# Substitutions in a nanobody against a fungal hydrophobin

The target was a hydrophobin from Sordariales.

Target sequence: MQVTTFAILTAALAGNALAIGDCVPGRFYCGFTFLDSQTNIARWRPILEGALDAAHPPVSHSLISDVLYICQTPTSVIVDEACPLFDNKRCQPKESTLCGGPNGVNACCAK

Starting nanobody, numbered sequentially along the chain: QVQLQESGGGLVQAGGSLRLSCAASGSTFSERMMGWYRQAPGKQRELLASIVKDGIPIYADSVKDRFTISRDNAKNTVYLQINSLKPEDTAVYYCNSQLSQASPKGDEYWGQGTQVTVSS

Here is the predicted structure of the unmutated complex.
Amino acid sequence: MQVTTFAILTAALAGNALAIGDCVPGRFYCGFTFLDSQTNIARWRPILEGALDAAHPPVSHSLISDVLYICQTPTSVIVDEACPLFDNKRCQPKESTLCGGPNGVNACCAK
Amino acid sequence: QVQLQESGGGLVQAGGSLRLSCAASGSTFSERMMGWYRQAPGKQRELLASIVKDGIPIYADSVKDRFTISRDNAKNTVYLQINSLKPEDTAVYYCNSQLSQASPKGDEYWGQGTQVTVSS
């Protein structure tokens, strides 16, 4: 499968001219934010599973939606924390008042 | 508490290079995500690069081909190598230290910044 450079031309995200479905490097995301449609699941599930396998220690794929990831490149992530394994927390979206509120940019682990 | 001190800034000709250093004290440095940001006059502070505790770098697209972040846990120091400098790279460069976003709010620290000025 060929991944081409015209992803920039299809970007619909606010801010930088990233392709639709890309993440912003340096920002934190919950797994469920990536897995919000059949298209995004097909694209992102293998990427997230790869990140879970690469974590130290590896994280079970059963937690995929509830893990906090850091965007490394627009199409890759690193595990920051498996929220349920960290003080029995849940991954919270960036809009949550537990993280940054309506204007926040980062998801977080919180109860 | 963590204190951060940047160094290595200065005046440089376009096309030149600089290596910025950020020394950290009073910290669990090896457990922290370290980062470099910059802020030009009248602009918002922007992330340039971060490096997670196990050494994996994260770069903003605008600088990924020219900037390299690294860390030396033995010296409690993070570095930013900035190459092929352009006048638009002129800014105050800031070091940042934080535990994971899983941590409570307020465990983030900033240095005072080092000026980088690129002449044409």

The structures and binding effects described here may be plausible, but all were computed and none was measured.

## Step 1: S103F

Here is what S103F did to this binder: it sharply lowered the predicted affinity. Ser103, in the nanobody's CDR3 loop, had made no lasting contact with the target, and with phenylalanine there the model could no longer place the nanobody reliably. A bulky aromatic ring may have changed the loop's preferred shape, though the contacts offered no explanation. The starting sequence remained the working design.

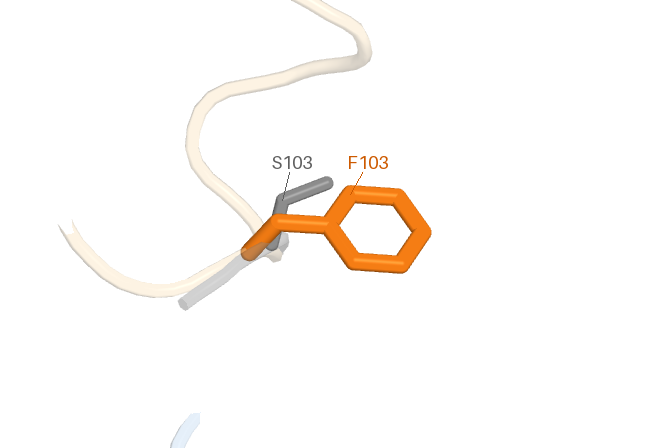
S103F, with no target residue near enough to draw; in the close-ups, the old side chain is gray, the new one orange and target residues blue. Only one of the repeated predictions is pictured each time, with dashes for its possible hydrogen bonds; only those that persist from model to model count as bonds in the text.

## Step 2: Q101I

From what the model said, Q101I likely diminished binding by a wide margin. Gln101 in CDR3 had rested against the target's Phe28. Isoleucine might seem a natural partner for that ring, yet the variant had no dependable binding orientation. Perhaps the position needed a longer, flexible side chain with a polar tip. The working design kept its glutamine.

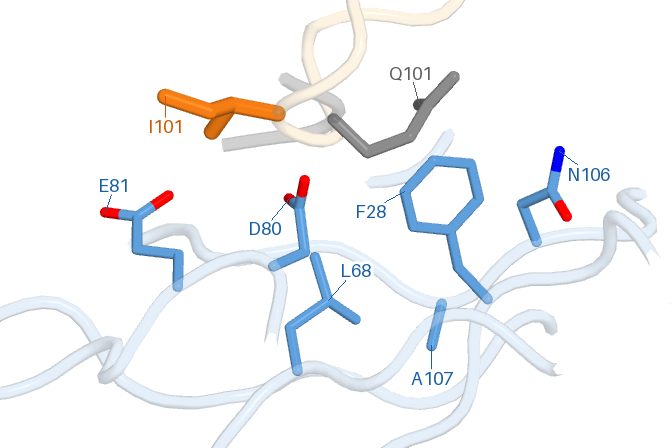
Q101I, shown with target residues including Phe28, Leu68, Asp80 and Glu81.

## Step 3: D54N

D54N appeared highly detrimental to predicted binding. Asp54 in CDR2 had no consistent partner on the target, and asparagine preserves its shape while removing its negative charge. Even so, the modelled complex became uncertain. The contacts did not account for this, and the substitution was dropped.

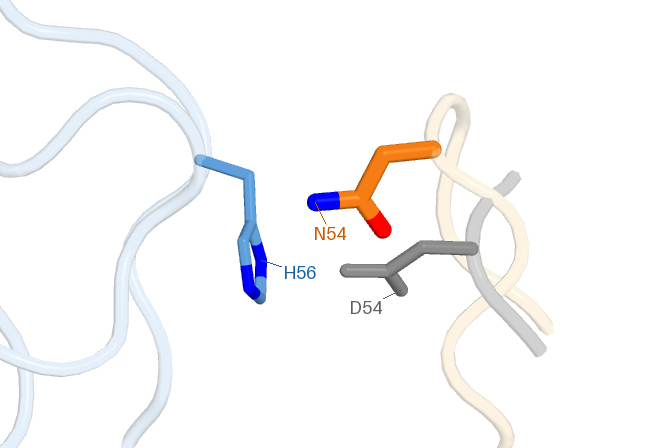
D54N, shown with the target's His56.

## Step 4: Q98I and G106L

Against the target, Q98I and G106L together made for a far better binder in the predictions. Neither CDR3 position had engaged the target consistently before. Now the binder's Ile98 lay against the target's Phe28, while Leu106 nestled against the target's Cys99 and Cys108 and formed a hydrogen bond, backbone to backbone, with the target's Leu98. Aromatic rings and cysteine sulfurs both suit aliphatic neighbors, so burying nonpolar surface was a plausible source of the gain.

The nanobody also shifted on the target. In CDR2, Val52 reached the target's Ile70, Lys53 formed a salt bridge with Glu81, and Ile58 traded its contact with Ile70 for one with Gly26. Because the substitutions arrived together, neither could be credited alone. Both entered the working design.

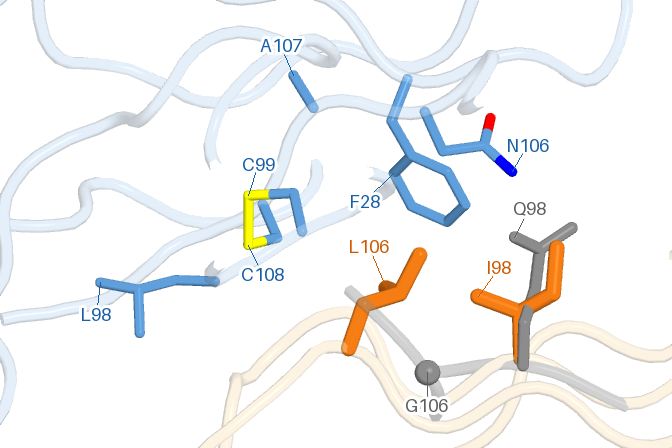
Q98I and G106L, with the old binder laid onto the new pose, near target Phe28, Leu98, Cys99 and Cys108.

## Step 5: K105G

K105G did this to the binder: it cut the predicted affinity steeply. Lys105 in CDR3 had leaned on Leu98, in a loop of the target. Although lysine is charged at its tip, its hydrocarbon stem can cover a nonpolar neighbor. Glycine removes that stem and loosens the backbone, and either effect could explain why the model found no convincing complex. Lys105 stayed.

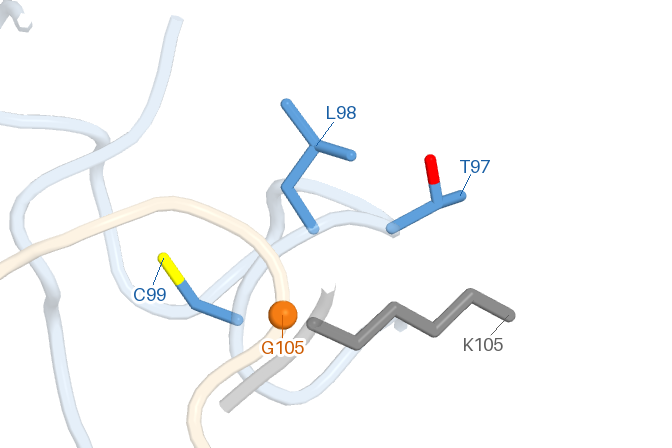
K105G, with the variant laid onto the earlier design's pose, beside target Thr97, Leu98 and Cys99.

## Step 6: E31R

According to the model, E31R likely enhanced binding. Neither glutamate nor arginine at this CDR1 position touched the target consistently, so no direct contact explained the improvement. Reversing the charge might have suited a site containing the target's acidic Asp80 and Glu81, but that was only a guess. Arg31 joined the working design.

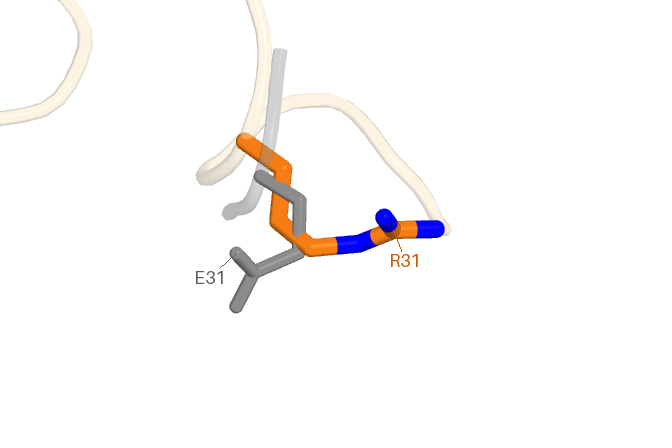
E31R, with no target residue close enough to be drawn.

## Step 7: K105G with Arg31 in place

K105G, now made in the design carrying Arg31, appeared detrimental to predicted binding, though less severely than before. This time a complex could be modelled, and Gly105 had lost the lysine's contact with the target's Leu98.

The damage spread along CDR3. Gln101 lost its hydrogen bond to the target's Lys89 and its contact with Cys109, and the backbone of Ala102 also let go of Lys89. This suggested that Lys105 helped hold the surrounding loop in position. The working design was unchanged.

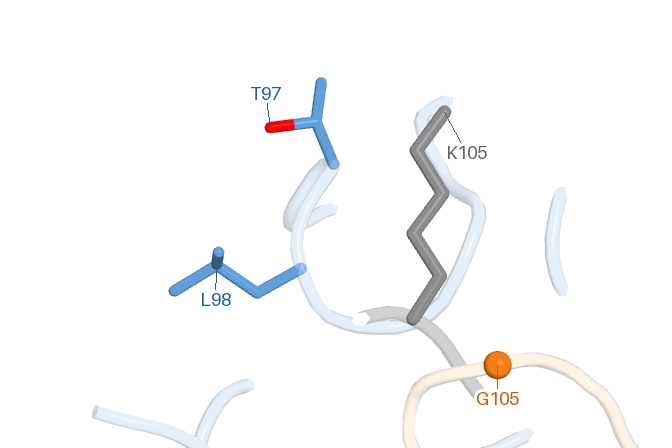
K105G, shown with target Thr97 and Leu98.

## Step 8: A102G

A102G made for a worse predicted binder against the target. Ala102 in CDR3 had used its backbone to hydrogen-bond with the target's Lys89 and with the backbone of Cys109, and it also sat against Ala110. Gly102 maintained none of these contacts.

Glycine has the same backbone groups and could in principle form the same bonds. The alanine's methyl group therefore probably mattered by filling a little space and restricting the backbone to a suitable shape. Ala102 was retained.

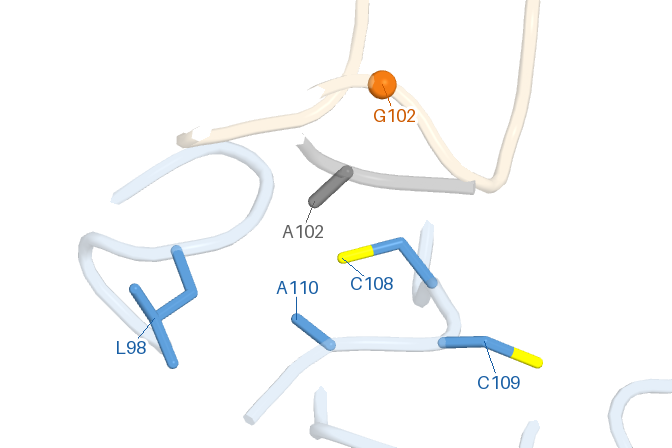
A102G, shown with target Leu98, Cys108, Cys109 and Ala110.

## Step 9: I58F and S100N

Here is what I58F and S100N did together: they greatly reduced the predicted affinity. Ile58 in CDR2 had fitted against the target's Pro25 and Gln72. Ser100 in CDR3 had touched Phe28, hydrogen-bonded to Asp80 and paired its backbone with that of Cys109.

With both replaced, the model could not settle on a binding mode. Each new side chain was larger and might have crowded its site, but the result could not be assigned to either one. Neither was kept.

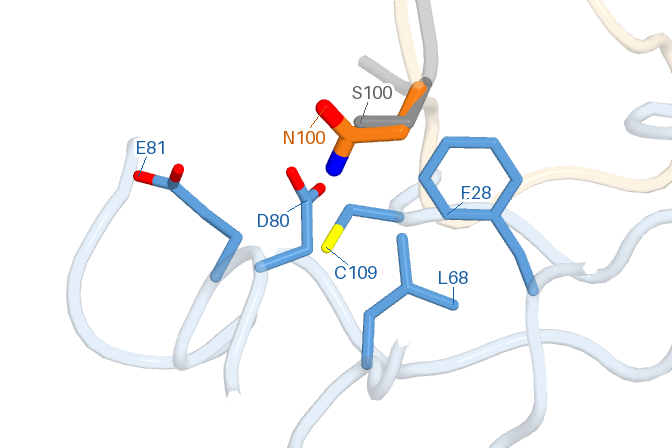
S100N, with the variant laid onto the earlier design's pose, among target Phe28, Leu68, Asp80, Glu81 and Cys109.

## Step 10: M33W

By the model's account, M33W likely weakened binding a great deal. Met33 in CDR1 had lain against both Phe28 and Ile70, on the target's strands. Methionine is slender and can bend to fit such a surface, whereas tryptophan's broad, rigid rings may have found too little room. No trustworthy complex emerged, and Met33 remained.

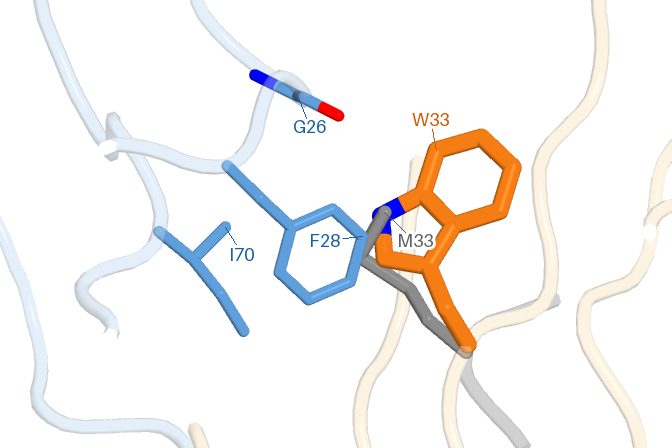
M33W, with the variant laid onto the earlier design's pose, near target Gly26, Phe28 and Ile70.

## Step 11: I58L

I58L appeared very harmful to predicted binding. Where Ile58 had met the target's Pro25 and Gln72, the leucine variant could not be positioned with any certainty. The two residues are equal in size and similarly nonpolar, but isoleucine branches closer to the backbone. Shape therefore seemed to matter here, which was also consistent with the loss when phenylalanine was tried alongside S100N. The working design kept Ile58.

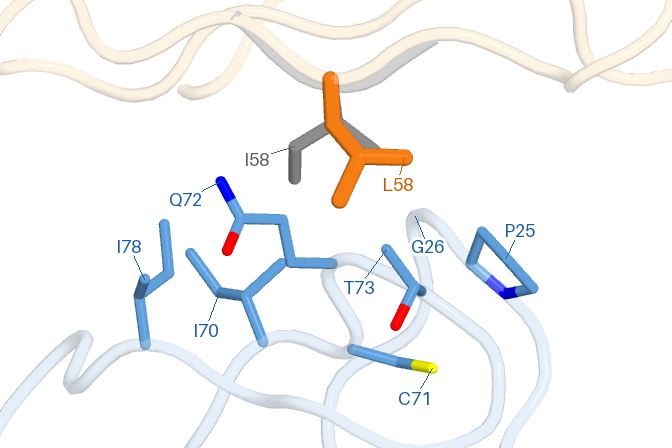
I58L, with the variant laid onto the earlier design's pose, near target residues including Pro25, Ile70, Gln72 and Ile78.

## Step 12: M33L and S100L

Against this hydrophobin, M33L and S100L made for a much poorer binder in the model. Met33 had covered the target's Phe28 and Ile70, while Ser100 had engaged Phe28, Asp80 and Cys109. The double variant gave no reliable arrangement of the two proteins.

Leucine at position 100 adds bulk and cannot offer a side-chain hydrogen bond to Asp80, which made it a reasonable suspect. This step alone could not separate it from M33L, however, and both were discarded.

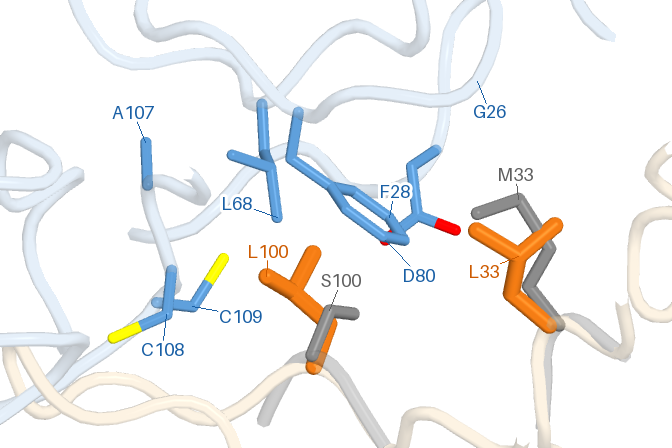
M33L and S100L, with the variant laid onto the earlier design's pose, near target residues including Phe28, Asp80 and Cys109.

## Step 13: V52T

What V52T did to this binder was raise its predicted affinity. Val52 in CDR2 had touched the target's Ile70, and Thr52 did the same. Threonine keeps valine's branched shape while exchanging a methyl group for a hydroxyl, which might be more comfortable if partly exposed to water. No new hydrogen bond to the target appeared at this position, so the reason for the gain stayed unclear. Thr52 was carried into the working design.

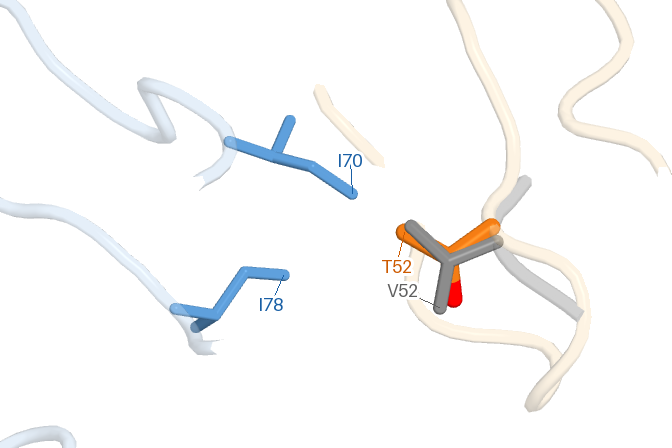
V52T, shown with target Ile70 and Ile78.

## Step 14: T52G and K105F

The model indicated that T52G with K105F likely diminished binding severely. Thr52 had contacted the target's Ile70 and Lys105 its Leu98, and without them the nanobody had no well-defined place on the target. Glycine left no side chain to meet Ile70, while phenylalanine put a rigid ring where a flexible, charged chain had been. Either or both could have been responsible, and neither was adopted.

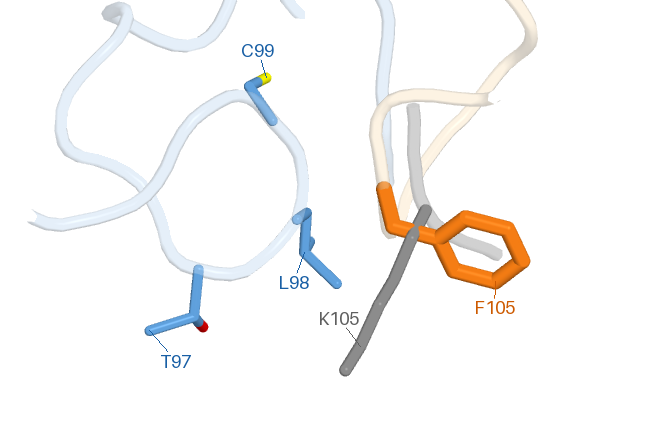
K105F, with the variant laid onto the earlier design's pose, beside target Thr97, Leu98 and Cys99.

## Step 15: M33L

M33L on its own appeared largely inconsequential for predicted binding. Leu33 kept the methionine's contact with the target's Phe28 but no longer reached Ile70. Taken with the tryptophan result, this suggested that the site accepted a medium-sized nonpolar side chain.

It also pointed toward S100L as the main problem in step 12, although the working design had since gained Thr52, so the comparison was imperfect. With no clear benefit from leucine, Met33 stayed.

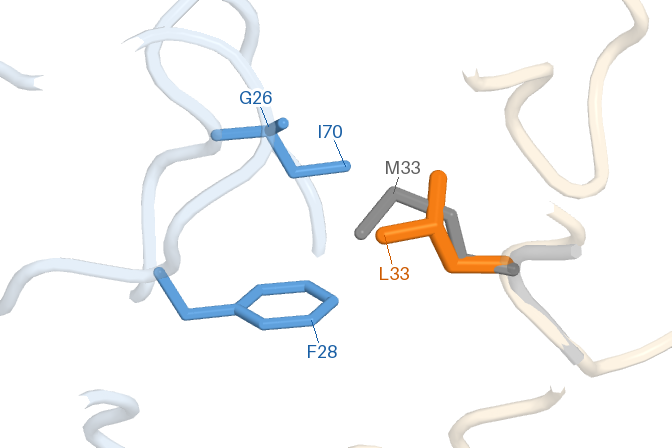
M33L, shown with target Gly26, Phe28 and Ile70.

## Step 16: Q101R

Against the target, Q101R made for an essentially unchanged binder in the predictions. Gln101 had touched the target's Glu81 and Cys109 and hydrogen-bonded to Lys89. Arg101 formed a salt bridge with Glu81 and lay along Phe86 and Lys89, but gave up the hydrogen bond and the Cys109 contact.

The gains and losses seemed to cancel. Both residues are long and polar at the tip, unlike the isoleucine tried in the starting design. The working design retained Gln101.

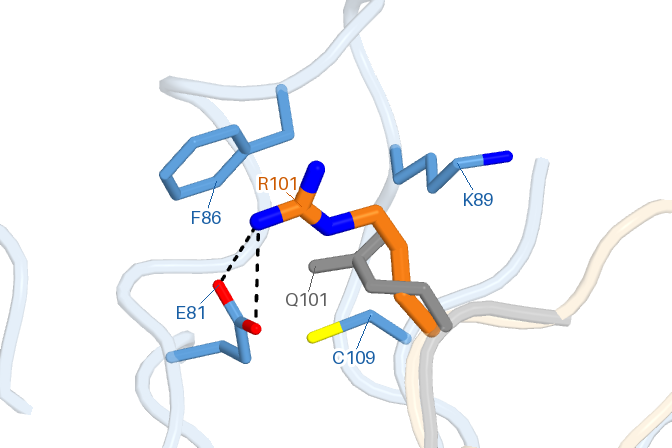
Q101R, shown with target Glu81, Phe86, Lys89 and Cys109.

## The final design

The best design overall was the one reached in step 13, carrying E31R, V52T, Q98I and G106L. It was predicted to bind far better than the starting nanobody, and its interface was modelled with confidence.

Final sequence: QVQLQESGGGLVQAGGSLRLSCAASGSTFSRRMMGWYRQAPGKQRELLASITKDGIPIYADSVKDRFTISRDNAKNTVYLQINSLKPEDTAVYYCNSILSQASPKLDEYWGQGTQVTVSS

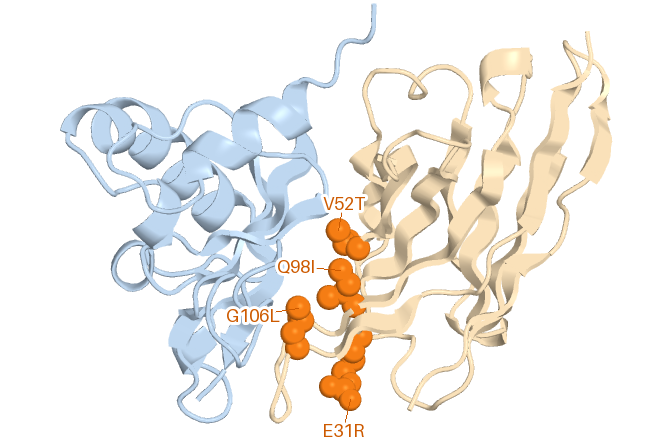
The whole final complex, with the target pale blue, the binder pale orange and the side chains that differ from the start as orange spheres.

## What this target wants from a binder

The predictions favored moderately sized side chains over the target's nonpolar strand residues. The binder's Met33 and Ile98 covered Phe28, Thr52 met Ile70, Ile56 met Ile78, and Ile58 lay against Pro25, Ile70 and Gln72. Position 33 tolerated leucine, position 52 preferred threonine to valine, and position 58 did best with isoleucine.

They also favored a CDR3 that bonded to the target's backbone. Small residues, Ser100 and Ala102, paired with the target's Cys109, while the nonpolar Leu106 paired with Leu98 and covered Cys99 and Cys108, supported by the long stem of Lys105. Polar partners suited the target's charged residues: Lys53 for Asp80 and Glu81, Ser100 for Asp80, and glutamine or arginine at position 101 near Glu81 and Lys89. Arginine was preferred to glutamate at position 31, without any direct contact.

The predictions argued against glycine at binder positions 102 and 105, tryptophan at 33 and leucine at 58. Enlarging Ser100 also looked risky, though it was only tried in pairs. In the starting design, Q101I, S103F and D54N were all costly, and the last two showed that a position away from direct contact was not necessarily free to change.